An antibody Fv against a RelE/ParE family toxin

A protein surface that mixes hydrophobic side chains with arginines poses a double problem: a binder must cover the greasy patches while finding polar partners for any charges it takes out of water. The site here, formed by helices, strands and loops of a type II toxin-antitoxin system RelE/ParE family toxin from Hyphomicrobiales, was such a surface.

The target sequence was: MARLLFTQAARADLADAVNWYDTHAPHVVPQFRDALRSALIRIAENPKQFPPALKNTRRALLRRFPYILVFREMHDAVYVVAVFHTSRDPLIWKRRS

The starting antibody Fv was: VH: QVQLKQSGAELMKPGASVKISCKATGYNFAFHELEWVKQRPGHGLEWIGEILAFAGFMNYNEKFKGKATLTADTSSNTAYMQLSSLTSEDSAVYYCARGPPSRKGDSIDDDNYFWGQGTSVTVSS VL: DIQLTQSPASLSASVGETVTITCRASGNVYSGFAWYQQKQGKSPQLLVYNANNLEDGVPSRFSGSGSGTQYSLKINSLQPEDFGNYYCQHPFTYYTTFGGGTKLELK

Predicted starting complex, target first:
Amino acid sequence: MARLLFTQAARADLADAVNWYDTHAPHVVPQFRDALRSALIRIAENPKQFPPALKNTRRALLRRFPYILVFREMHDAVYVVAVFHTSRDPLIWKRRS
Amino acid sequence: QVQLKQSGAELMKPGASVKISCKATGYNFAFHELEWVKQRPGHGLEWIGEILAFAGFMNYNEKFKGKATLTADTSSNTAYMQLSSLTSEDSAVYYCARGPPSRKGDSIDDDNYFWGQGTSVTVSS
Amino acid sequence: DIQLTQSPASLSASVGETVTITCRASGNVYSGFAWYQQKQGKSPQLLVYNANNLEDGVPSRFSGSGSGTQYSLKINSLQPEDFGNYYCQHPFTYYTTFGGGTKLELK
């Protein structure tokens, strides 16, 4: 399994998403966590199974949640560079390397 | 300030299990990888594994699979490592640390290790 | 698995000398390479990150260099506080790896 790490920007994205659910729908947070864990496991097992995105990245949609993990395979690890809501403008993460 | 405070020293018998703790303050514990490192007296440092606490997502060094079990409690900002079936080879100082070295200047943060003070585990022979 | 071979394992030197510690990877490494100092009874402290960047607060007599499979830590004009243990470190795709360490002792 590939080592999977989060950039500072992706950690902030994740914290924002979880804080939103914790404020507005706290009972949903465990299901969001489980969806996240499932996606992280699949990315770590085979990052290349996921469709390409811009700037040498790939994207994984969380099951039953409108969130996408954007990640980049590097020689030292797979880096999650964004965690964003599917309704948001993708330009938010395109400037991230 | 980032601080990692580990539980106190343990004196254990062979075959027992031990669980040591690492309480984090000063950063977003749930969403940052936390690592464990072993150091035997007079030996170098060995990476045991890491946990992303919110997701319960772990990466283990293959050498430590079956020996070490990593868990975390995000409500208390505390990570745990359990060592099972203790032998004299498990006698070491164990460190928790926040995050591995990260790439710099590639939209990846410049996270360096912030280390706990270490927990000494001694397994009597 | 890629391993780090750190040399020398032990080094005796006098105050004012210049010393070099090396770390060789069994395969190419690209970034994240770091050097740590550890005093007896203390946790490791970062000196150099990403091969050649000096951590804030570390004296300028420390420097890191290297690329590919060969990396070095140089300490110019040793001071009494520089004696202790030194470790190289690199995260690989599947795990983080440390060198075996170098004990730097006063001659």
């Amino acid at each position: 399994m590939a080592r999977l790490l989060f950039t500072q920007a992706a950690r902030a994205d994740l914290a924002d998403a979880v804080n939103w659910y914790d404020t507005h729908a706290p009972h949903v947070v465990p299901q969001f966590r489980d969806a996240l864990r499932s996606a992280l496991i699949r990315i770590a097992e085979n990052p290349k199974q996921f469709p390409p995105a811009l700037k040498n990245t790939r994207r994984a949609l969380l099951r039953r949640f409108p969130y996408i993990l954007v990640f980049r395979e590097m020689h030292d690890a797979v880096y999650v560079v964004a965690v964003f809501h599917t309704s948001r403008d993708p330009l938010i993460w395109k400037r991230r390397s | 300030q980032v601080q990692l405070k580990q539980s106190g020293a343990e004196l254990m018998k062979p075959g027992a299990s031990v669980k040591i703790s690492c309480k984090a303050t000063g950063y977003n514990f749930a969403f940052h990888e936390l690592e464990w490192v072993k150091q035997r007296p007079g030996h170098g440092l060995e990476w045991i594994g890491e946990i992303l606490a919110f997701a319960g997502f772990m990466n283990y060094n293959e050498k430590f699979k079956g020996k070490a079990t990593l868990t975390a409690d995000t409500s208390s900002n505390t990570a745990y490592m359990q060592l099972s079936s203790l032998t004299s080879e498990d006698s070491a100082v164990y460190y928790c640390a926040r995050g591995p070295p990260s790439r710099k200047g590639d939209s990846i943060d410049d996270d360096n290790y912030f280390w706990g003070q270490g927990t000494s585990v001694t397994v009597s022979s | 698995d890629i391993q780090l071979t750190q040399s020398p394992a032990s080094l005796s030197a006098s105050v004012g000398e210049t010393v070099t510690i090396t770390c060789r990877a069994s395969g190419n490494v690209y970034s994240g390479f770091a050097w740590y100092q550890q005093k007896q009874g203390k946790s490791p402290q970062l000196l150099v990150y990403n091969a050649n960047n000096l951590e804030d607060g570390v004296p300028s007599r420390f420097s890191g260099s290297g690329s590919g499979t060969q990396y070095s830590l140089k300490i110019n004009s040793l001071q009494p506080e520089d004696f202790g243990n030194y470790y190289c470190q690199h995260p690989f795709t599947y795990y983080t790896t440390f060198g075996g360490g170098t004990k730097l002792e006063l001659k």

All structures and outcomes below were predicted by computation rather than measured, and real binding may differ. Binder residues carry HC or LC for the heavy or light chain and are numbered sequentially along each chain, not by an antibody scheme. Residues without a prefix belong to the target. Each round was compared with the parent sequence, the best design up to that point.

Round 1 tried HC F57I, and the predicted call was that binding went down. In CDR-H2, the phenylalanine had rested against target L4, L40 and I41. Isoleucine kept L40 and I41 but lost L4, and nearby HC A55 came away from L36. The smaller, branched side chain probably covered this hydrophobic patch less well.

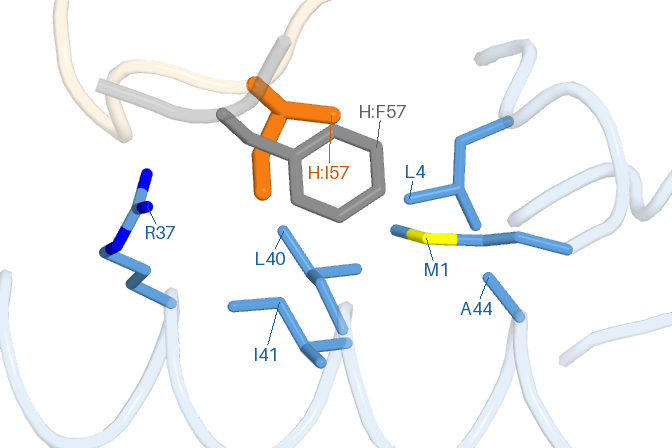
HC F57I is shown with the old side chain in gray, the new one in orange, and target residues including L4, L40 and I41 in blue. Dashes in these pictures mark polar contacts in a single prediction; the text goes by what most predictions agree on, which may be fewer bonds.

Round 2 tested HC E33A, and all told, the variant was predicted to bind far more weakly. This CDR-H1 glutamate had touched L5, hydrogen-bonded to the F6 backbone and formed a salt bridge with R11. The variant could not be placed reliably on the target, but alanine has no carboxylate for either polar bond, which likely explained the drop.

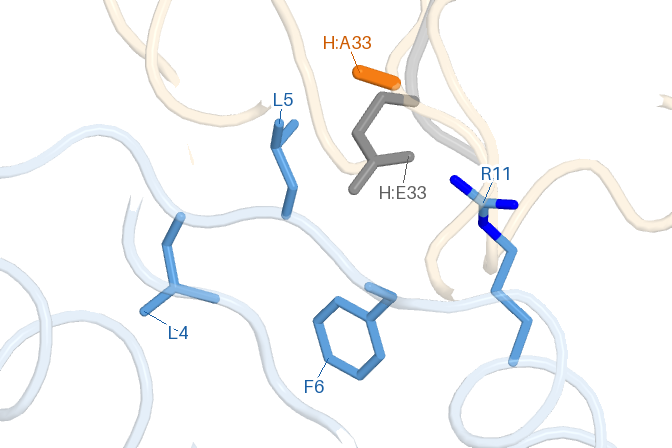
HC E33A is laid onto the parent's pose beside target L4, L5, F6 and R11.

Round 3 paired HC G105P with LC F92G, and the predicted outcome against the parent sequence was a gain. In CDR-H3, proline settled against M74 and Y79 where glycine had made no lasting contact, and HC K104 reached T7. In CDR-L3, the phenylalanine had only grazed R3 and D76, and glycine still grazed R3. Proline may have added nonpolar surface and stiffened its loop, but this round could not divide the credit. Both swaps were carried forward.

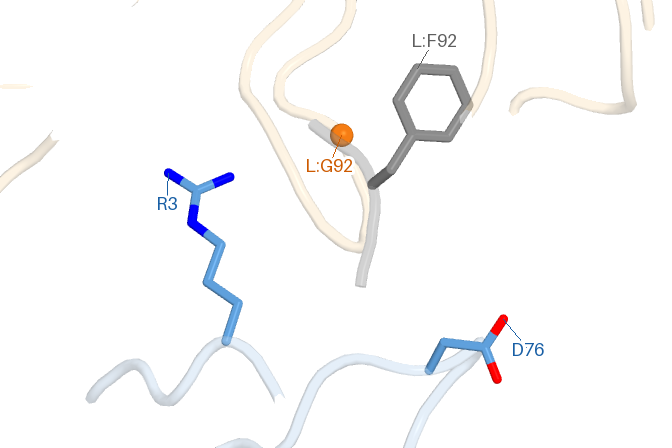
LC F92G is shown with target R3 and D76.

Round 4 combined HC F57I and HC D109S, which were expected to make the antibody bind worse. Isoleucine touched R37 and L40 but gave up L4 and I41. Serine lost the aspartate's contact with Q8 and its salt bridge to R11, while HC K104 left T7 and Y79. Since the isoleucine had already hurt alone, the serine's share was unclear. Neither was kept.

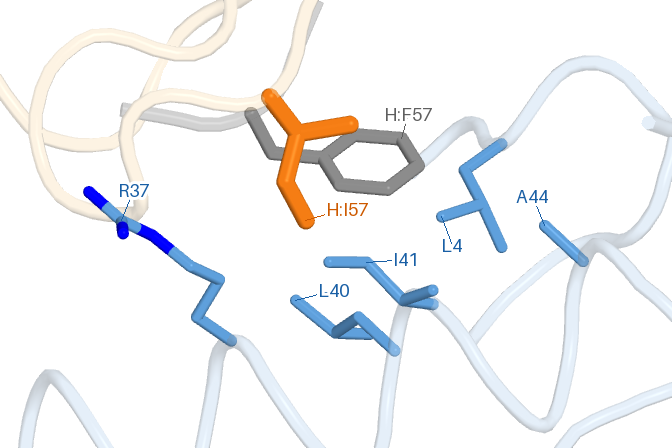
HC F57I is shown among target L4, R37, L40, I41 and A44.

For HC P105N in round 5, the call was lower predicted binding. Asparagine did not hold the proline's contacts with M74 and Y79. HC K104 also lost T7 and Y79, and LC T96 lost its hydrogen bond to R3, although CDR-H2 gained some contacts. This suggested that the nonpolar, rigid proline was useful in its own right, and it stayed.

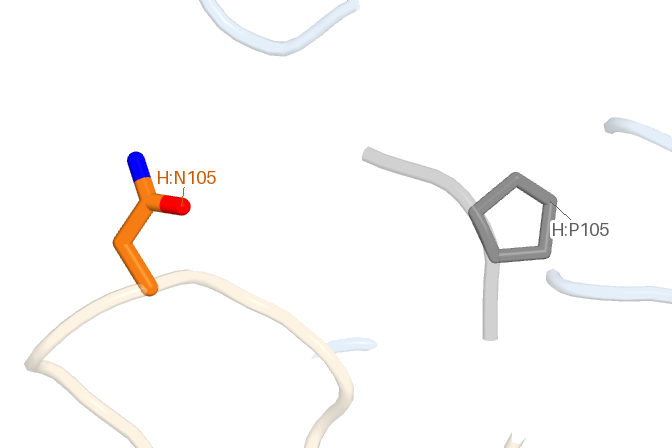
HC P105N is shown with the old binder laid onto the new pose and no target residue close enough to draw.

Round 6 introduced HC D111P, and overall this variant was modelled to bind no differently. The aspartate had paired with R11 in the starting design, but by now it had no stable target contact, and proline made none either. A new contact between HC P105 and R72 brought no evident benefit, and the parent sequence stood.

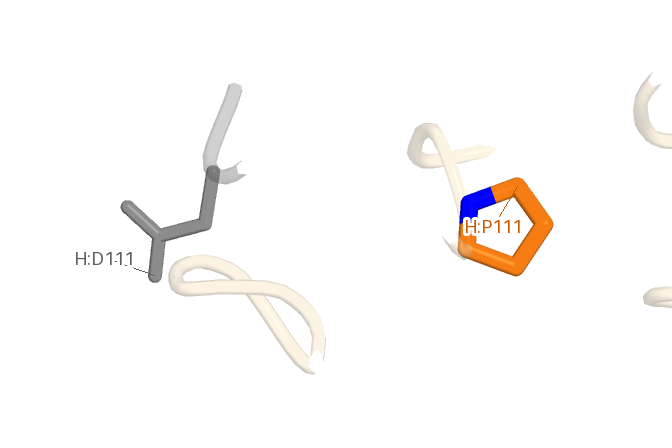
HC D111P is shown with the old binder overlaid on the new pose, without any target residue in drawing range.

Round 7 tried LC Y94A, and relative to the parent sequence the computed binding outcome was a gain. The tyrosine had leaned on D76, whereas alanine only brushed R3 and D76, and HC K104 lost T7. These contacts did not explain the improvement, though less bulk may have suited CDR-L3. The swap was carried forward.

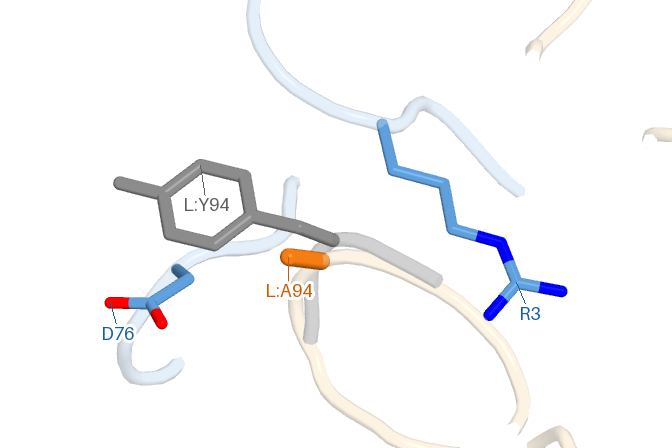
LC Y94A is shown beside target R3 and D76.

Round 8 returned to HC F57I, which was predicted to make the updated parent sequence bind worse. This time isoleucine held L4 and L40 but lost I41. HC A55 again left L36, while HC D111 regained its salt bridge with R11. In every background tried, isoleucine spanned only part of the ring's patch, and it was again discarded.

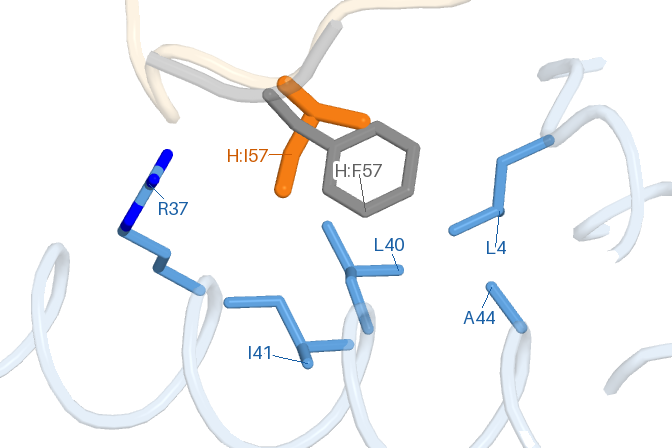
HC F57I is shown with target L4, R37, L40, I41 and A44.

The call for HC D110N in round 9 was that predicted binding stayed flat. Neither aspartate nor asparagine engaged the target consistently, so this charge seemed dispensable. HC K104 recovered T7, but the swap was not retained.

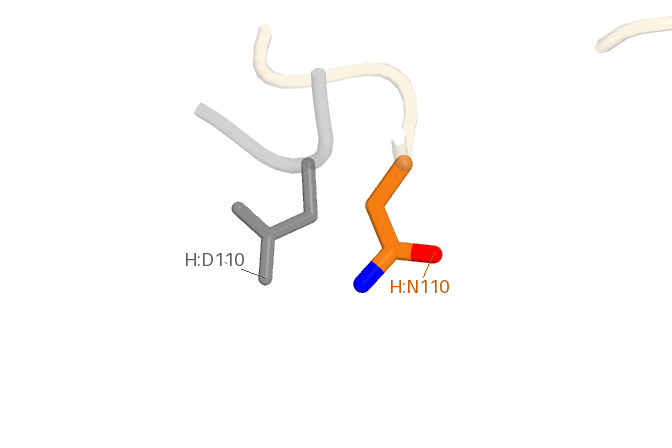
HC D110N is shown with the old binder placed on the new pose and no target residue near enough to appear.

Round 10 tested HC I108P, and on balance the variant was expected to bind about as well as before. Isoleucine had only skimmed Q8, and proline made no lasting contact, so there was apparently little to lose. The parent sequence was unchanged.

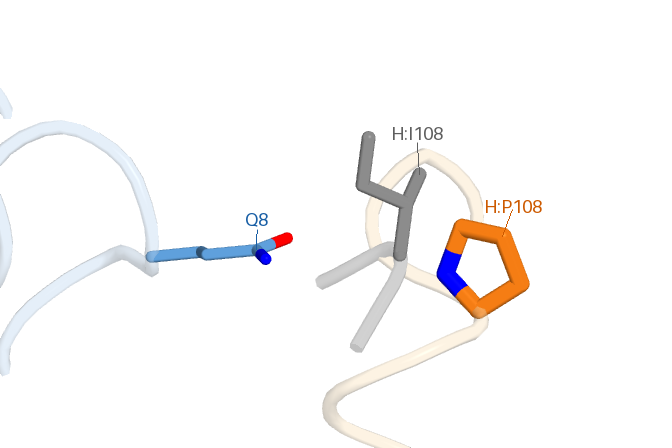
HC I108P is shown near target Q8.

For HC F57W in round 11, the predicted outcome against the parent sequence was a wash. Tryptophan preserved L4, L40 and I41 and extended to M1 and A44. HC A55 lost L36 here too, so that loss alone was unlikely to explain isoleucine's penalty. A broad aromatic face seemed to be enough, with no reward for extra size, and phenylalanine stayed.

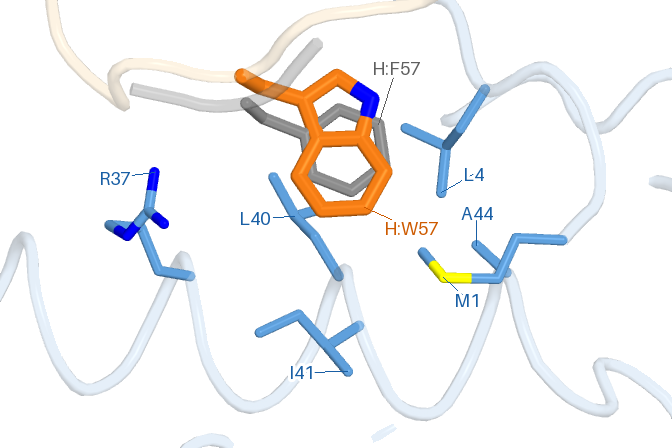
HC F57W is shown with target residues including M1, L4, L40, I41 and A44.

Round 12 brought LC T96Q, which was computed to leave binding about the same. Threonine's hydrogen bond to R3 gave way to a glancing contact, and HC H32 lost its hydrogen bond to R11. Neither bond appeared essential, perhaps because both arginines had acidic partners. The swap was set aside.

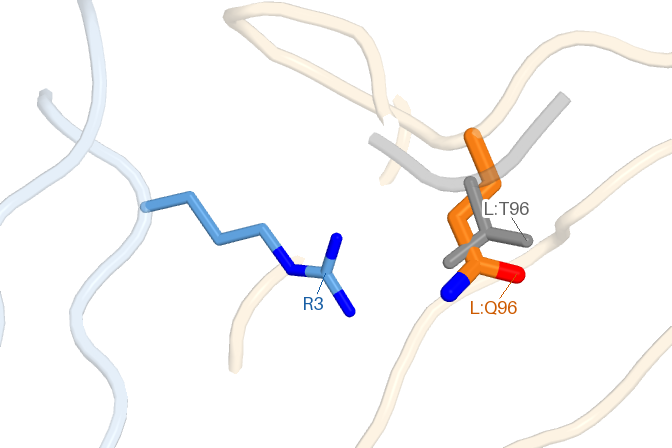
LC T96Q is shown beside target R3.

Round 13 tried LC T93G, and the call was that predicted binding went up. Threonine had rested on H75, whereas glycine hydrogen-bonded through its backbone to R3 and Y79. Glycine allows backbone angles that threonine resists, which plausibly let the loop turn its peptide groups toward these polar partners. The swap joined the parent sequence.

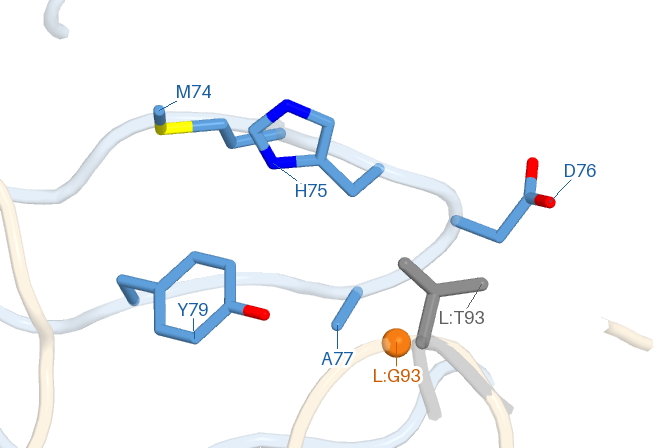
LC T93G is shown with target M74, H75, D76, A77 and Y79.

Round 14 combined HC F31R with HC F57S, and all told, the variant was predicted to bind far more weakly. HC F31 had covered L14, A15 and V18, while HC F57 had covered L4, L40, I41 and A44. No reliable bound arrangement emerged. Offering charged or small polar side chains to these hydrophobic patches was the likely cause, though the blame could not be divided. Both swaps were dropped.

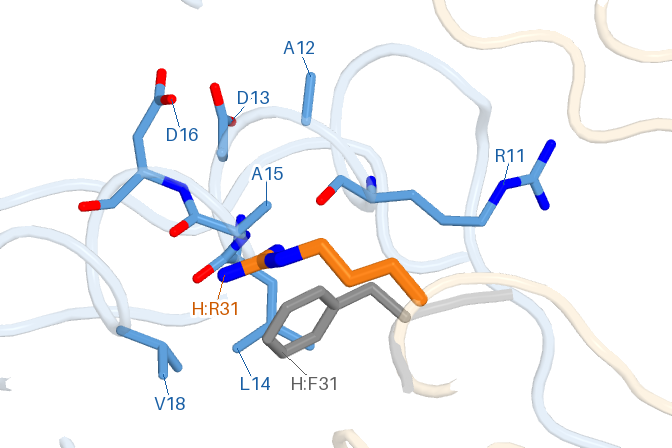
HC F31R is laid onto the parent's pose near target residues including R11, L14, A15 and V18.

Round 15 paired HC F54L with HC I108V, which were expected to make the antibody bind much worse. The phenylalanine had nestled among V18, V29, F32, R33 and L36; leucine gained L14 but no longer reached V29 or F32. Valine formed a backbone hydrogen bond to Q8, which isoleucine had only skimmed. Despite some gains elsewhere, the hydrogen bonds from HC E33 to F6 and HC A55 to R37 disappeared. Losing the ring was a plausible cause, but neither swap was tested alone, and neither was kept.

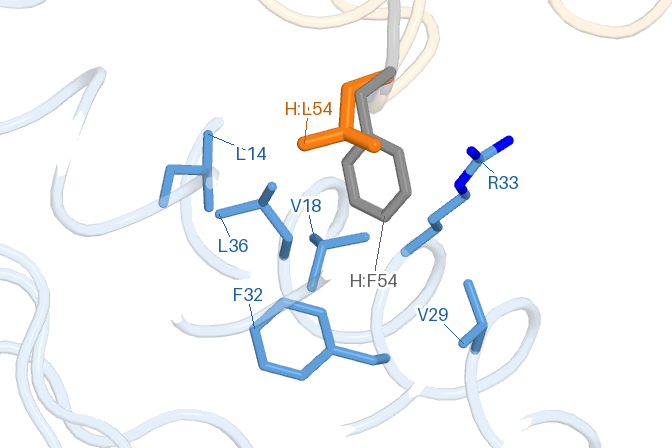
HC F54L is shown among target L14, V18, V29, F32, R33 and L36.

The best design was the one from round 13, carrying HC G105P, LC F92G, LC T93G and LC Y94A, and it was predicted to bind far better than the start.

Its sequence was: VH: QVQLKQSGAELMKPGASVKISCKATGYNFAFHELEWVKQRPGHGLEWIGEILAFAGFMNYNEKFKGKATLTADTSSNTAYMQLSSLTSEDSAVYYCARGPPSRKPDSIDDDNYFWGQGTSVTVSS VL: DIQLTQSPASLSASVGETVTITCRASGNVYSGFAWYQQKQGKSPQLLVYNANNLEDGVPSRFSGSGSGTQYSLKINSLQPEDFGNYYCQHPGGAYTTFGGGTKLELK

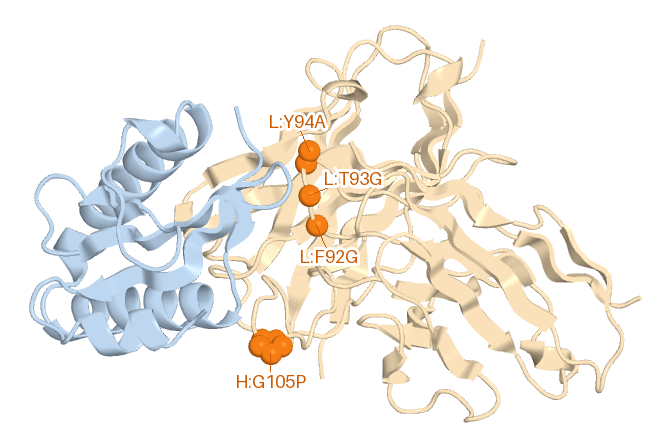
The whole final complex is shown with the target in pale blue, the binder in pale orange, and side chains that differ from the start as orange spheres.

The predictions favored aromatic cover for the target's hydrophobic surface: HC F31 on L14, A15 and V18, HC F54 reaching V29 and F32, and HC F57 spanning L4, L40 and I41. The evidence was cleanest at HC 57, where tryptophan also served. They favored acidic partners for the arginines, above all HC E33 bridging R11 and the F6 backbone, while the untested HC E50 paired with R3.

They also favored small residues at LC 92 to 94, with glycine at LC 93 offering its backbone to R3 and Y79, although LC F92G was never isolated. Proline was preferred to asparagine at HC 105, even though its contacts did not persist in the final model. Single swaps at HC 108, 110 and 111 and LC 96 made little difference. The changes to avoid, on these predictions, were removing the HC E33 carboxylate and trading the heavy chain's interface phenylalanines for aliphatic or polar side chains.